# Fitting a nanobody to ribosomal RNA large subunit methyltransferase H

The site on ribosomal RNA large subunit methyltransferase H, from the Terrabacteria group, posed a problem of mixed chemistry. Acidic and basic side chains lay among amides, exposed backbone and hydrophobic residues. A nanobody had to cover the nonpolar parts while making up for the hydrogen bonds that polar groups lose when water is pushed aside. Every structure here, and every gain, loss or tie, was estimated by computation rather than measured.

Target sequence: MIKIVAVGKIKEKYFVDGIQEYIKRLGPYTKIEIIEVPDGACAPNASIAEQELVKQKEGDAILSKIKEDEVVICLDLHGKNYNSLEISKKLEEISTYQSSKVTFTIAGSMGYSEKVIQRANLRWCLSNCTFPHQIVRLLLVEQIYRSYKIRKNENYHK

Starting nanobody: QVQLQESGGGLVQAGGSLRLSCAASGRLSGVNYMGWFRQAPGKEREFVAAVFRSGGQTYNADSVKGRFTISRDNAKNTVSLQMNSLKPEDTAVYYCAARSELGFRASEYEYWGQGTQVTVSS

Backbone model:
Amino acid sequence: MIKIVAVGKIKEKYFVDGIQEYIKRLGPYTKIEIIEVPDGACAPNASIAEQELVKQKEGDAILSKIKEDEVVICLDLHGKNYNSLEISKKLEEISTYQSSKVTFTIAGSMGYSEKVIQRANLRWCLSNCTFPHQIVRLLLVEQIYRSYKIRKNENYHK
Amino acid sequence: QVQLQESGGGLVQAGGSLRLSCAASGRLSGVNYMGWFRQAPGKEREFVAAVFRSGGQTYNADSVKGRFTISRDNAKNTVSLQMNSLKPEDTAVYYCAARSELGFRASEYEYWGQGTQVTVSS
């Protein structure tokens, strides 16, 4: 089973539709669930202390959706830049050595709290570029789908 | 720098039990995974088991599932491998290993002990 815990909501219908298409395609391979948690409110000129409180609130919300036995993969610019073959292999290995839920997280604009970073089993950098969270979520579901196509040796990844 | 020292290896009859221990020292911040690999003569190092820093997540190779239990004591910075129902094919040098992120390949692990011999007689 795959779970995605993401901070914030998708606002644009074309992102919703794109994400739902990959969720539909994933149906034959795995159960997949997306859980949205609220983003924090923070003034544009908020102090470092106020920013940290937002990060901790969002982090606690993320962690509240994760059980102790889950494998947590945080999407993180400071993580390792796994390519599609590498992440597919990681997911295959996880399923081989333990049947546990895999949960991907997507942080809010302030990033992750330290508690979330310490909980992470893997930190995955999709790209050195910065993307809006709606694009990140779409890329994530596409990469999960791609990893199943690679694992099954099916035509999709070239 | 992380240093790992194994103990508890030895000779045991098939069907018997053995408990391996690995003590970790040095700069342990960021060491989230500790585990065991083994190497039989003429074979490559293979994954046996690993445990996450919290102790609640464990991973086991299929060949040892149900027979070996990995556990971690963070107060003592040790990881243990309880090996039950031992078989002659479990005979190998067992290596403690450590790294920052989840991994199942020997090439992924940064820190290694010197190994301890386990021999299972038929």
């Amino acid at each position: 089973m795959i779970k995605i815990v993401a901070v914030g909501k998708i606002k644009e219908k074309y992102f919703v539709d794109g994400i739902q298409e990959y969720i539909k395609r994933l149906g034959p391979y795995t159960k997949i669930e997306i859980i949205e948690v609220p983003d924090g409110a923070c003034a544009p000129n908020a102090s470092i202390a106020e920013q940290e409180l937002v990060k901790q609130k969002e982090g606690d919300a993320i962690l509240s959706k994760i059980k102790e036995d889950e494998v947590v993969i945080c999407l993180d610019l400071h993580g390792k830049n796994y390519n599609s073959l590498e992440i597919s292999k990681k997911l295959e290995e996880i399923s081989t050595y333990q049947s546990s839920k895999v949960t991907f997280t997507i942080a809010g604009s302030m990033g992750y709290s330290e508690k979330v970073i310490q909980r992470a089993n893997l930190r995955w950098c999709l790209s050195n570029c910065t993307f809006p969270h709606q694009i990140v979520r779409l890329l994530l579901v596409e990469q999960i789908y791609r990893s199943y196509k690679i694992r099954k040796n099916e035509n999709y990844h070239k | 720098q992380v240093q790992l020292q194994e103990s508890g290896g030895g000779l045991v009859q098939a069907g018997g039990s053995l408990r391996l221990s690995c003590a970790a020292s040095g700069r342990l911040s960021g060491v989230n995974y500790m585990g065991w690999f083994r190497q039989a003569p003429g074979k490559e190092r293979e994954f046996v088991a690993a445990v996450f820093r919290s102790g609640g997540q464990t991973y086991n190779a299929d060949s040892v599932k149900g027979r070996f239990t990995i556990s971690r004591d963070n107060a003592k910075n040790t990881v243990s491998l309880q090996m039950n129902s031992l078989k002659p094919e479990d005979t190998a040098v067992y290596y403690c290993a450590a790294r920052s992120e989840l991994g199942f390949r020997a090439s992924e692990y940064e820190y290694w002990g010197q190994g301890t011999q386990v021999t299972v007689s038929s």

Residues were numbered sequentially along each chain, without an antibody numbering scheme. Each variant was built from and compared with the template, meaning the best design up to that point.

At the start, all three binding loops met the target. The binder's Tyr33 in CDR1, Gln57 in CDR2 and Leu102 in CDR3 converged on target Asn121, while binder Phe47 and Phe104 lay against target Tyr97.

## CDR1 and CDR2 around target Asn121

The variant carrying N32K and G56Y scored above the starting design. Binder Asn32 had made no lasting contact, whereas the longer lysine donated hydrogen bonds to the backbone of target Ile117 and Ala120 and rested against Gln118. Backbone carbonyls near a helix end are natural partners for an ammonium group. Tyr56 covered target Glu68, which glycine had only grazed, and binder Phe52 settled onto target Asn121. Neither mutation could be credited alone, and both entered the template.

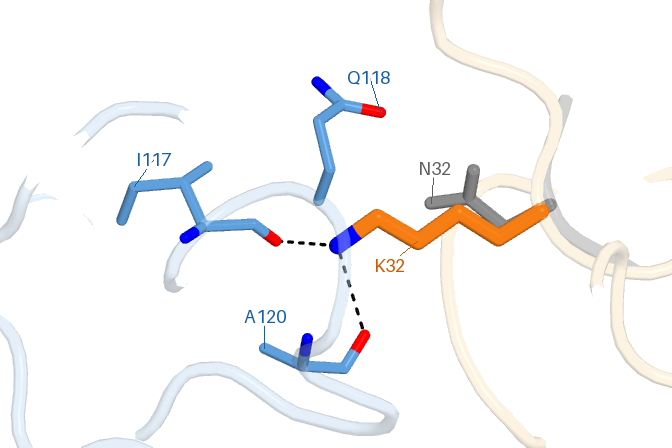
N32K is shown with the old side chain in gray, the new one in orange, and target Ile117, Gln118 and Ala120 in blue. The close-ups each come from a single predicted structure, whose polar contacts are dashed; a bond that most other predictions lack is treated as absent in the text.

F52L ranked far lower than this new template. The phenyl ring had lain against target Asn121, but leucine found no stable partner. Hydrogen bonds from binder Arg53 to target Gln118 and from binder Glu101 to target Tyr82 also disappeared, despite some new contacts elsewhere. A flat ring probably covered the asparagine in a way that a branched side chain could not.

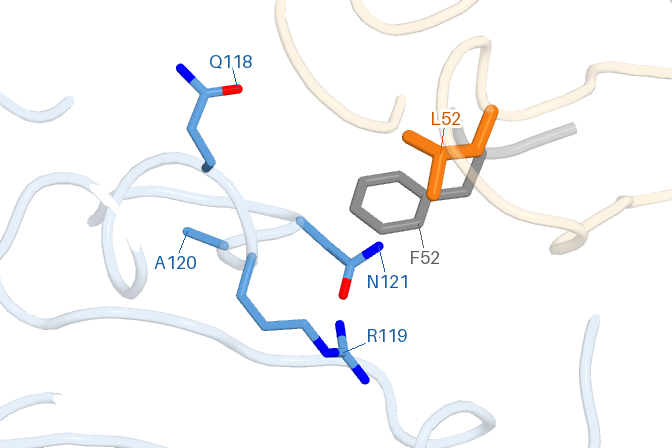
F52L is shown beside target Gln118, Arg119, Ala120 and Asn121.

Together, K32R and S54Q scored below the template. Arginine kept the hydrogen bond to the backbone of target Ala120 but gave up lysine's contacts with Ile117 and Gln118. Ser54 had only brushed target Glu68; Gln54 hydrogen-bonded to target Gln118, while binder Arg53 lost its own bond to that residue. The new glutamine may simply have displaced an existing partner.

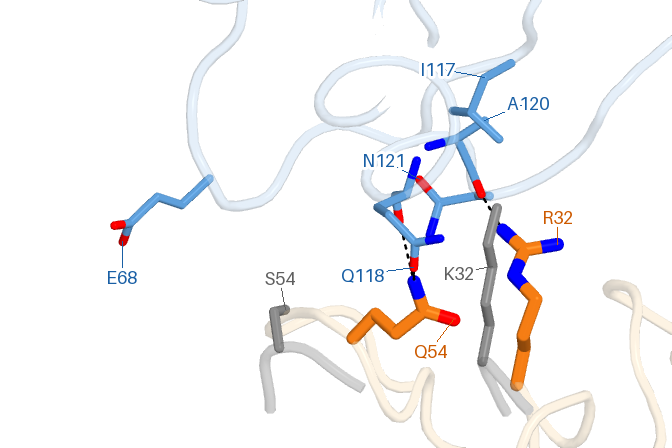
K32R and S54Q appear with target Glu68, Ile117, Gln118, Ala120 and Asn121.

The pair Q57S and G103T was far inferior by the score. Binder Gln57 had linked the backbone of target Glu68 and Glu70 to Asn121 and leaned on Asp69. The shorter serine retained only the bond to Glu68. Thr103 made no consistent contact where glycine had skimmed target Lys90. The broken glutamine network was the likelier cause, although replacing a flexible glycine could also have strained CDR3.

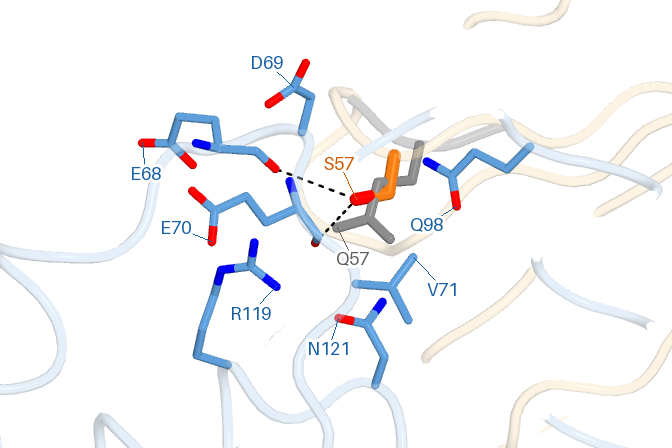
Q57S is drawn among target residues including Glu68, Asp69, Glu70 and Asn121.

## The target's Tyr97 helix and its neighbors

With F104W, the design ranked lower. Tryptophan lay against target Glu93 and Tyr97 just as phenylalanine had, but binder Phe47 lost contact with Tyr97, and binder Gln57 with target Asp69. The larger ring seemed to disturb the surrounding fit without finding a new partner.

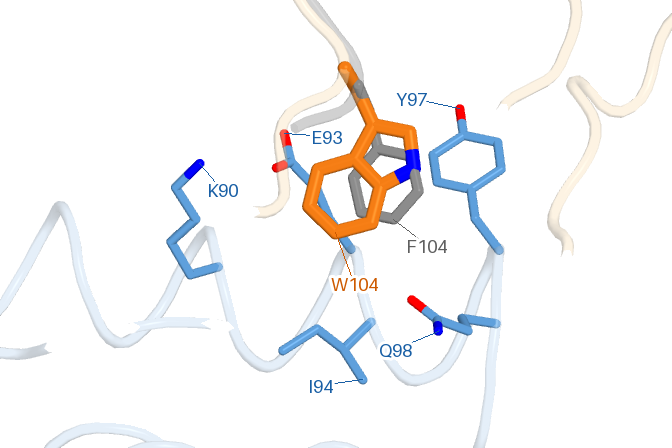
F104W is shown with target Lys90, Glu93, Ile94, Tyr97 and Gln98.

A variant combining F52I and Y59I scored far below the template. Ile59 preserved tyrosine's packing against target Tyr97 and Gln98, but Ile52 hardly reached Asn121, and binder Lys32 and Arg53 both let go of target Gln118. The resemblance to F52L pointed toward position 52, without clearing Y59I.

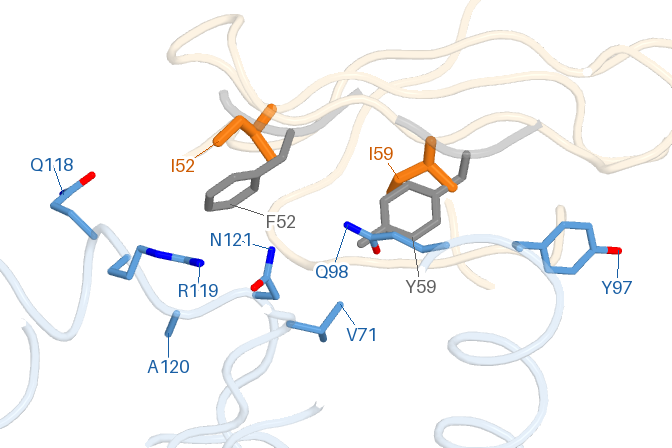
F52I and Y59I appear near target residues including Tyr97, Gln98, Gln118 and Asn121.

Y33F with L102Q ranked much lower. Without its hydroxyl, binder residue 33 lost both its hydrogen bond and its packing with target Asn121. Gln102 kept the backbone pairing with Asn121 and added contacts there, but surrendered leucine's packing against target Ile94 and Leu122 and its backbone bond to Lys90. An amide was plausibly a poor match for that hydrophobic patch, though the effects of the two mutations could not be separated.

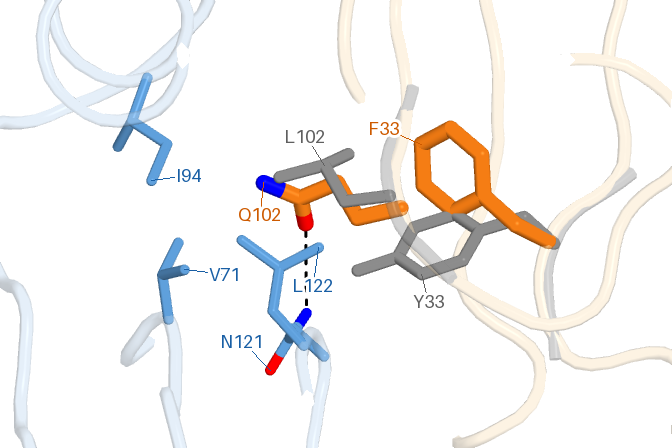
Y33F and L102Q are drawn with target Val71, Ile94, Asn121 and Leu122.

By the score, E108D was inferior to the template. Like glutamate, aspartate formed a salt bridge with target Lys90 and sat near the similarly charged Glu93. Binder Arg105 now approached target Lys89, a possible source of repulsion, but the contacts offered no firm explanation.

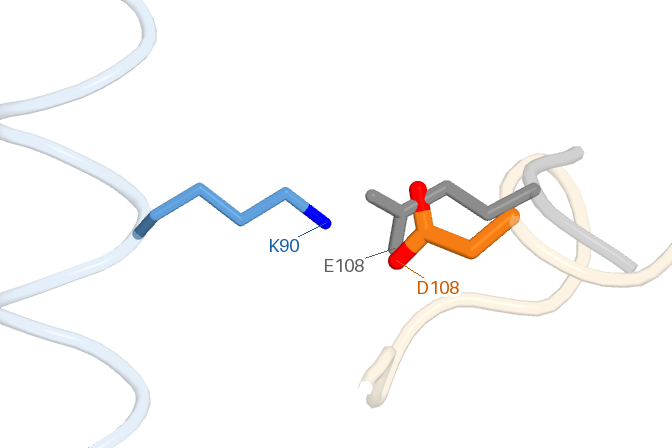
E108D is shown beside target Lys90.

## CDR2 and the rim at target Glu68 and Gln118

The F52N variant scored far below the template. Asparagine could in principle have hydrogen-bonded to target Asn121, yet it made no persistent contact where the ring had packed. A new bond from binder Lys65 to the backbone of target Thr96 did not compensate. Polar and aliphatic replacements had now both fared badly, strengthening the case for an aromatic ring.

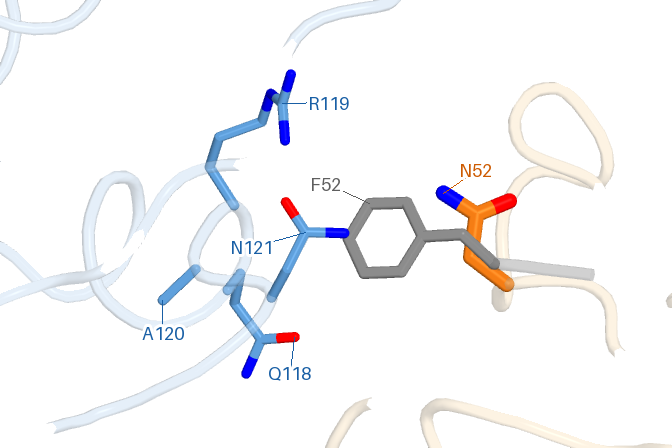
F52N appears with target Gln118, Arg119, Ala120 and Asn121.

R53G and Y59W together ranked about level with the template and were not carried forward. Glycine removed the arginine's hydrogen bond to target Gln118, while tryptophan took over tyrosine's packing against target Tyr97 and Gln98. Either that bond mattered little or the larger ring offset its loss. Binder Arg105 again neared target Lys89, which made that approach a doubtful explanation for the E108D result.

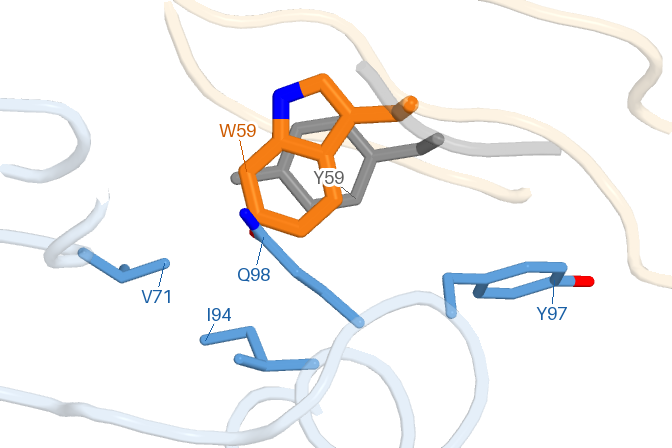
Y59W is drawn with target Val71, Ile94, Tyr97 and Gln98.

Combining K32N and Y56S gave a variant that ranked lower. Serine still touched target Glu68, as tyrosine had, but the restored asparagine lost all of lysine's contacts with target Ile117, Gln118 and Ala120. Binder Phe52, Arg53 and Tyr59 also shed contacts. This suggested that Lys32 had driven much of the earlier gain, although it was never changed alone.

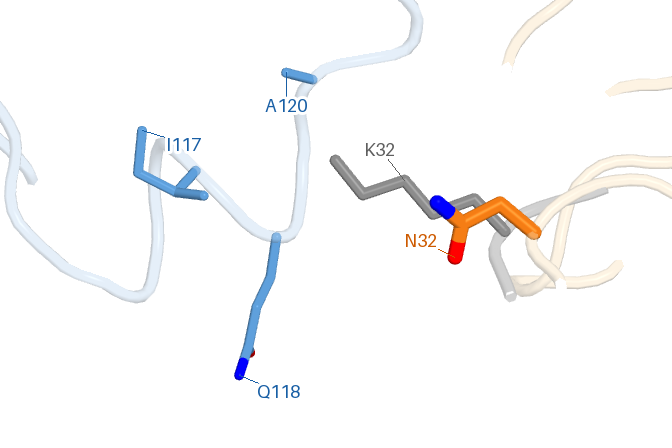
K32N is shown beside target Ile117, Gln118 and Ala120.

G55P scored above the template and was carried forward. Glycine had made no regular contact, whereas proline nestled against target Glu68 and Arg119. Binder Tyr56 left Glu68, and Gln57 and Tyr59 lost some packing, while binder Glu101 gained packing against target Arg123. Proline restricts backbone rotation, so it may have both supplied a contact surface and held CDR2 in a suitable shape.

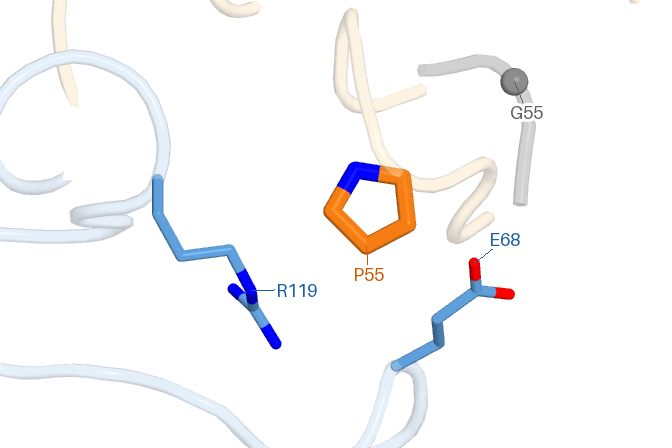
G55P appears with target Glu68 and Arg119, with the old binder laid onto the new pose.

Against the proline-containing template, P55L ranked lower. Leucine touched the same target residues, Glu68 and Arg119, but other contacts slipped: binder Tyr33 no longer packed against target Asn121, nor binder Glu101 against target Arg123, and binder Tyr59 lost a hydrogen bond to target Gln98. This supported the inference that proline contributed through loop shape as well as direct contact.

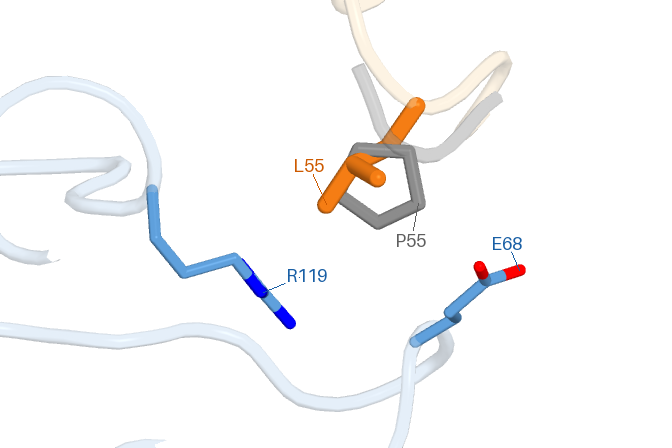
P55L is drawn beside target Glu68 and Arg119.

## The target face from Glu93 to Gln98

R105I scored about the same as the template and was not kept. Arginine had formed a salt bridge with target Glu93, which isoleucine scarcely reached. Exposed salt bridges often yield little net benefit because water solvates the separate charges well, and that may have applied here.

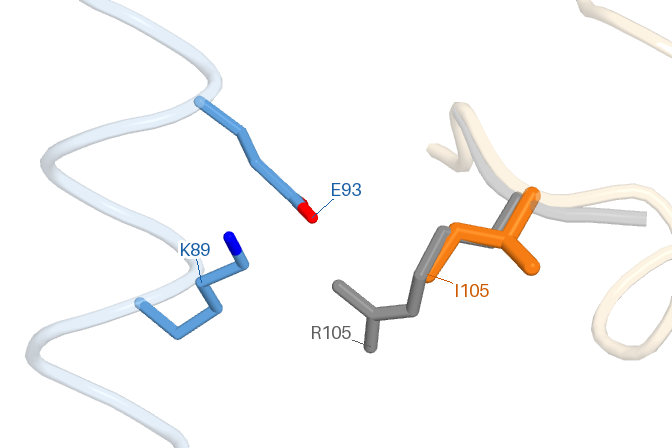
R105I is shown with target Lys89 and Glu93.

The Y59K variant was inferior by the score. Tyrosine had packed against and hydrogen-bonded to target Gln98; lysine instead lay along Tyr97 and bonded to its backbone. Binder Phe47 lost its contact with Tyr97, and binder Tyr33 and Glu101 also lost packing. A flexible, charged chain apparently supported this region less well than a ring.

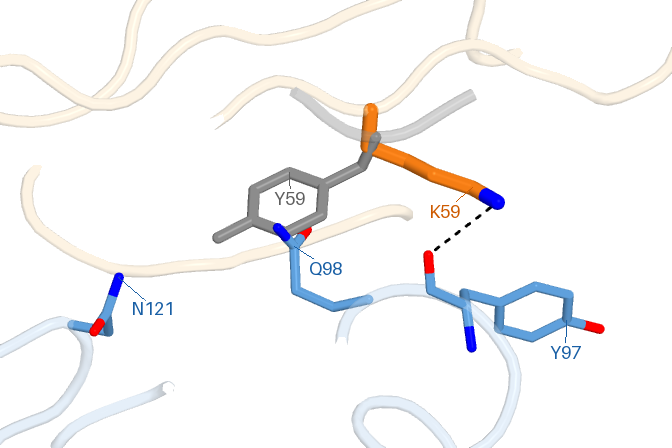
Y59K appears beside target Tyr97, Gln98 and Asn121.

Y33Q paired with F104W ranked far lower than the template. Gln33 retained neither the hydrogen bond nor the packing that tyrosine had made with target Asn121. Trp104 kept the contacts with target Glu93 and Tyr97 and added Ile94, while binder Leu102 shifted from Ile94 to target Val71 and Leu122. F104W alone had cost less, on an earlier template, so losing Tyr33 probably deepened the drop.

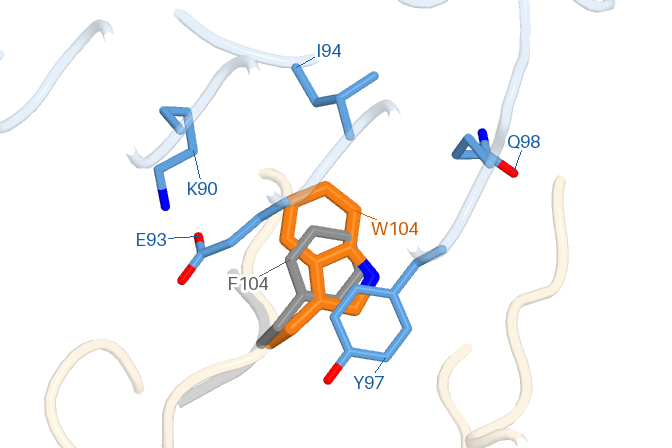
F104W is drawn with target Lys90, Glu93, Ile94, Tyr97 and Gln98.

## The whole interface

The best design carried N32K, G55P and G56Y. It ranked far higher than the starting nanobody, and its interface was predicted with confidence.

Final nanobody: QVQLQESGGGLVQAGGSLRLSCAASGRLSGVKYMGWFRQAPGKEREFVAAVFRSPYQTYNADSVKGRFTISRDNAKNTVSLQMNSLKPEDTAVYYCAARSELGFRASEYEYWGQGTQVTVSS

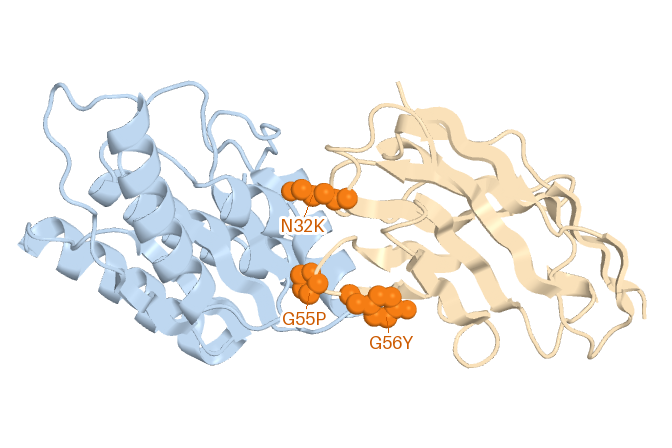
The whole final complex is shown with the target in pale blue, the binder in pale orange, and side chains that differ from the start as orange spheres.

The predictions favored a binder that surrounded target Asn121, with a phenyl ring at position 52, a hydrogen-bonding tyrosine at 33, a glutamine at 57 long enough to bridge to the acidic loop's backbone, and a leucine at 102 that combined backbone pairing with hydrophobic packing. Of these, only Phe52 was tested by single mutations. At the rim, they favored lysine at binder position 32 to reach backbone carbonyls, and proline at 55.

Along the target's Tyr97 helix, the preferred binder residues were phenylalanine at 104, glutamate at 108 and probably an aromatic residue at 59. Binder Arg105 appeared replaceable, as did Arg53, with less certainty. The changes to avoid were removing the ring at 52, enlarging it at 104, shortening the acid at 108, and placing leucine at 55 or lysine at 59.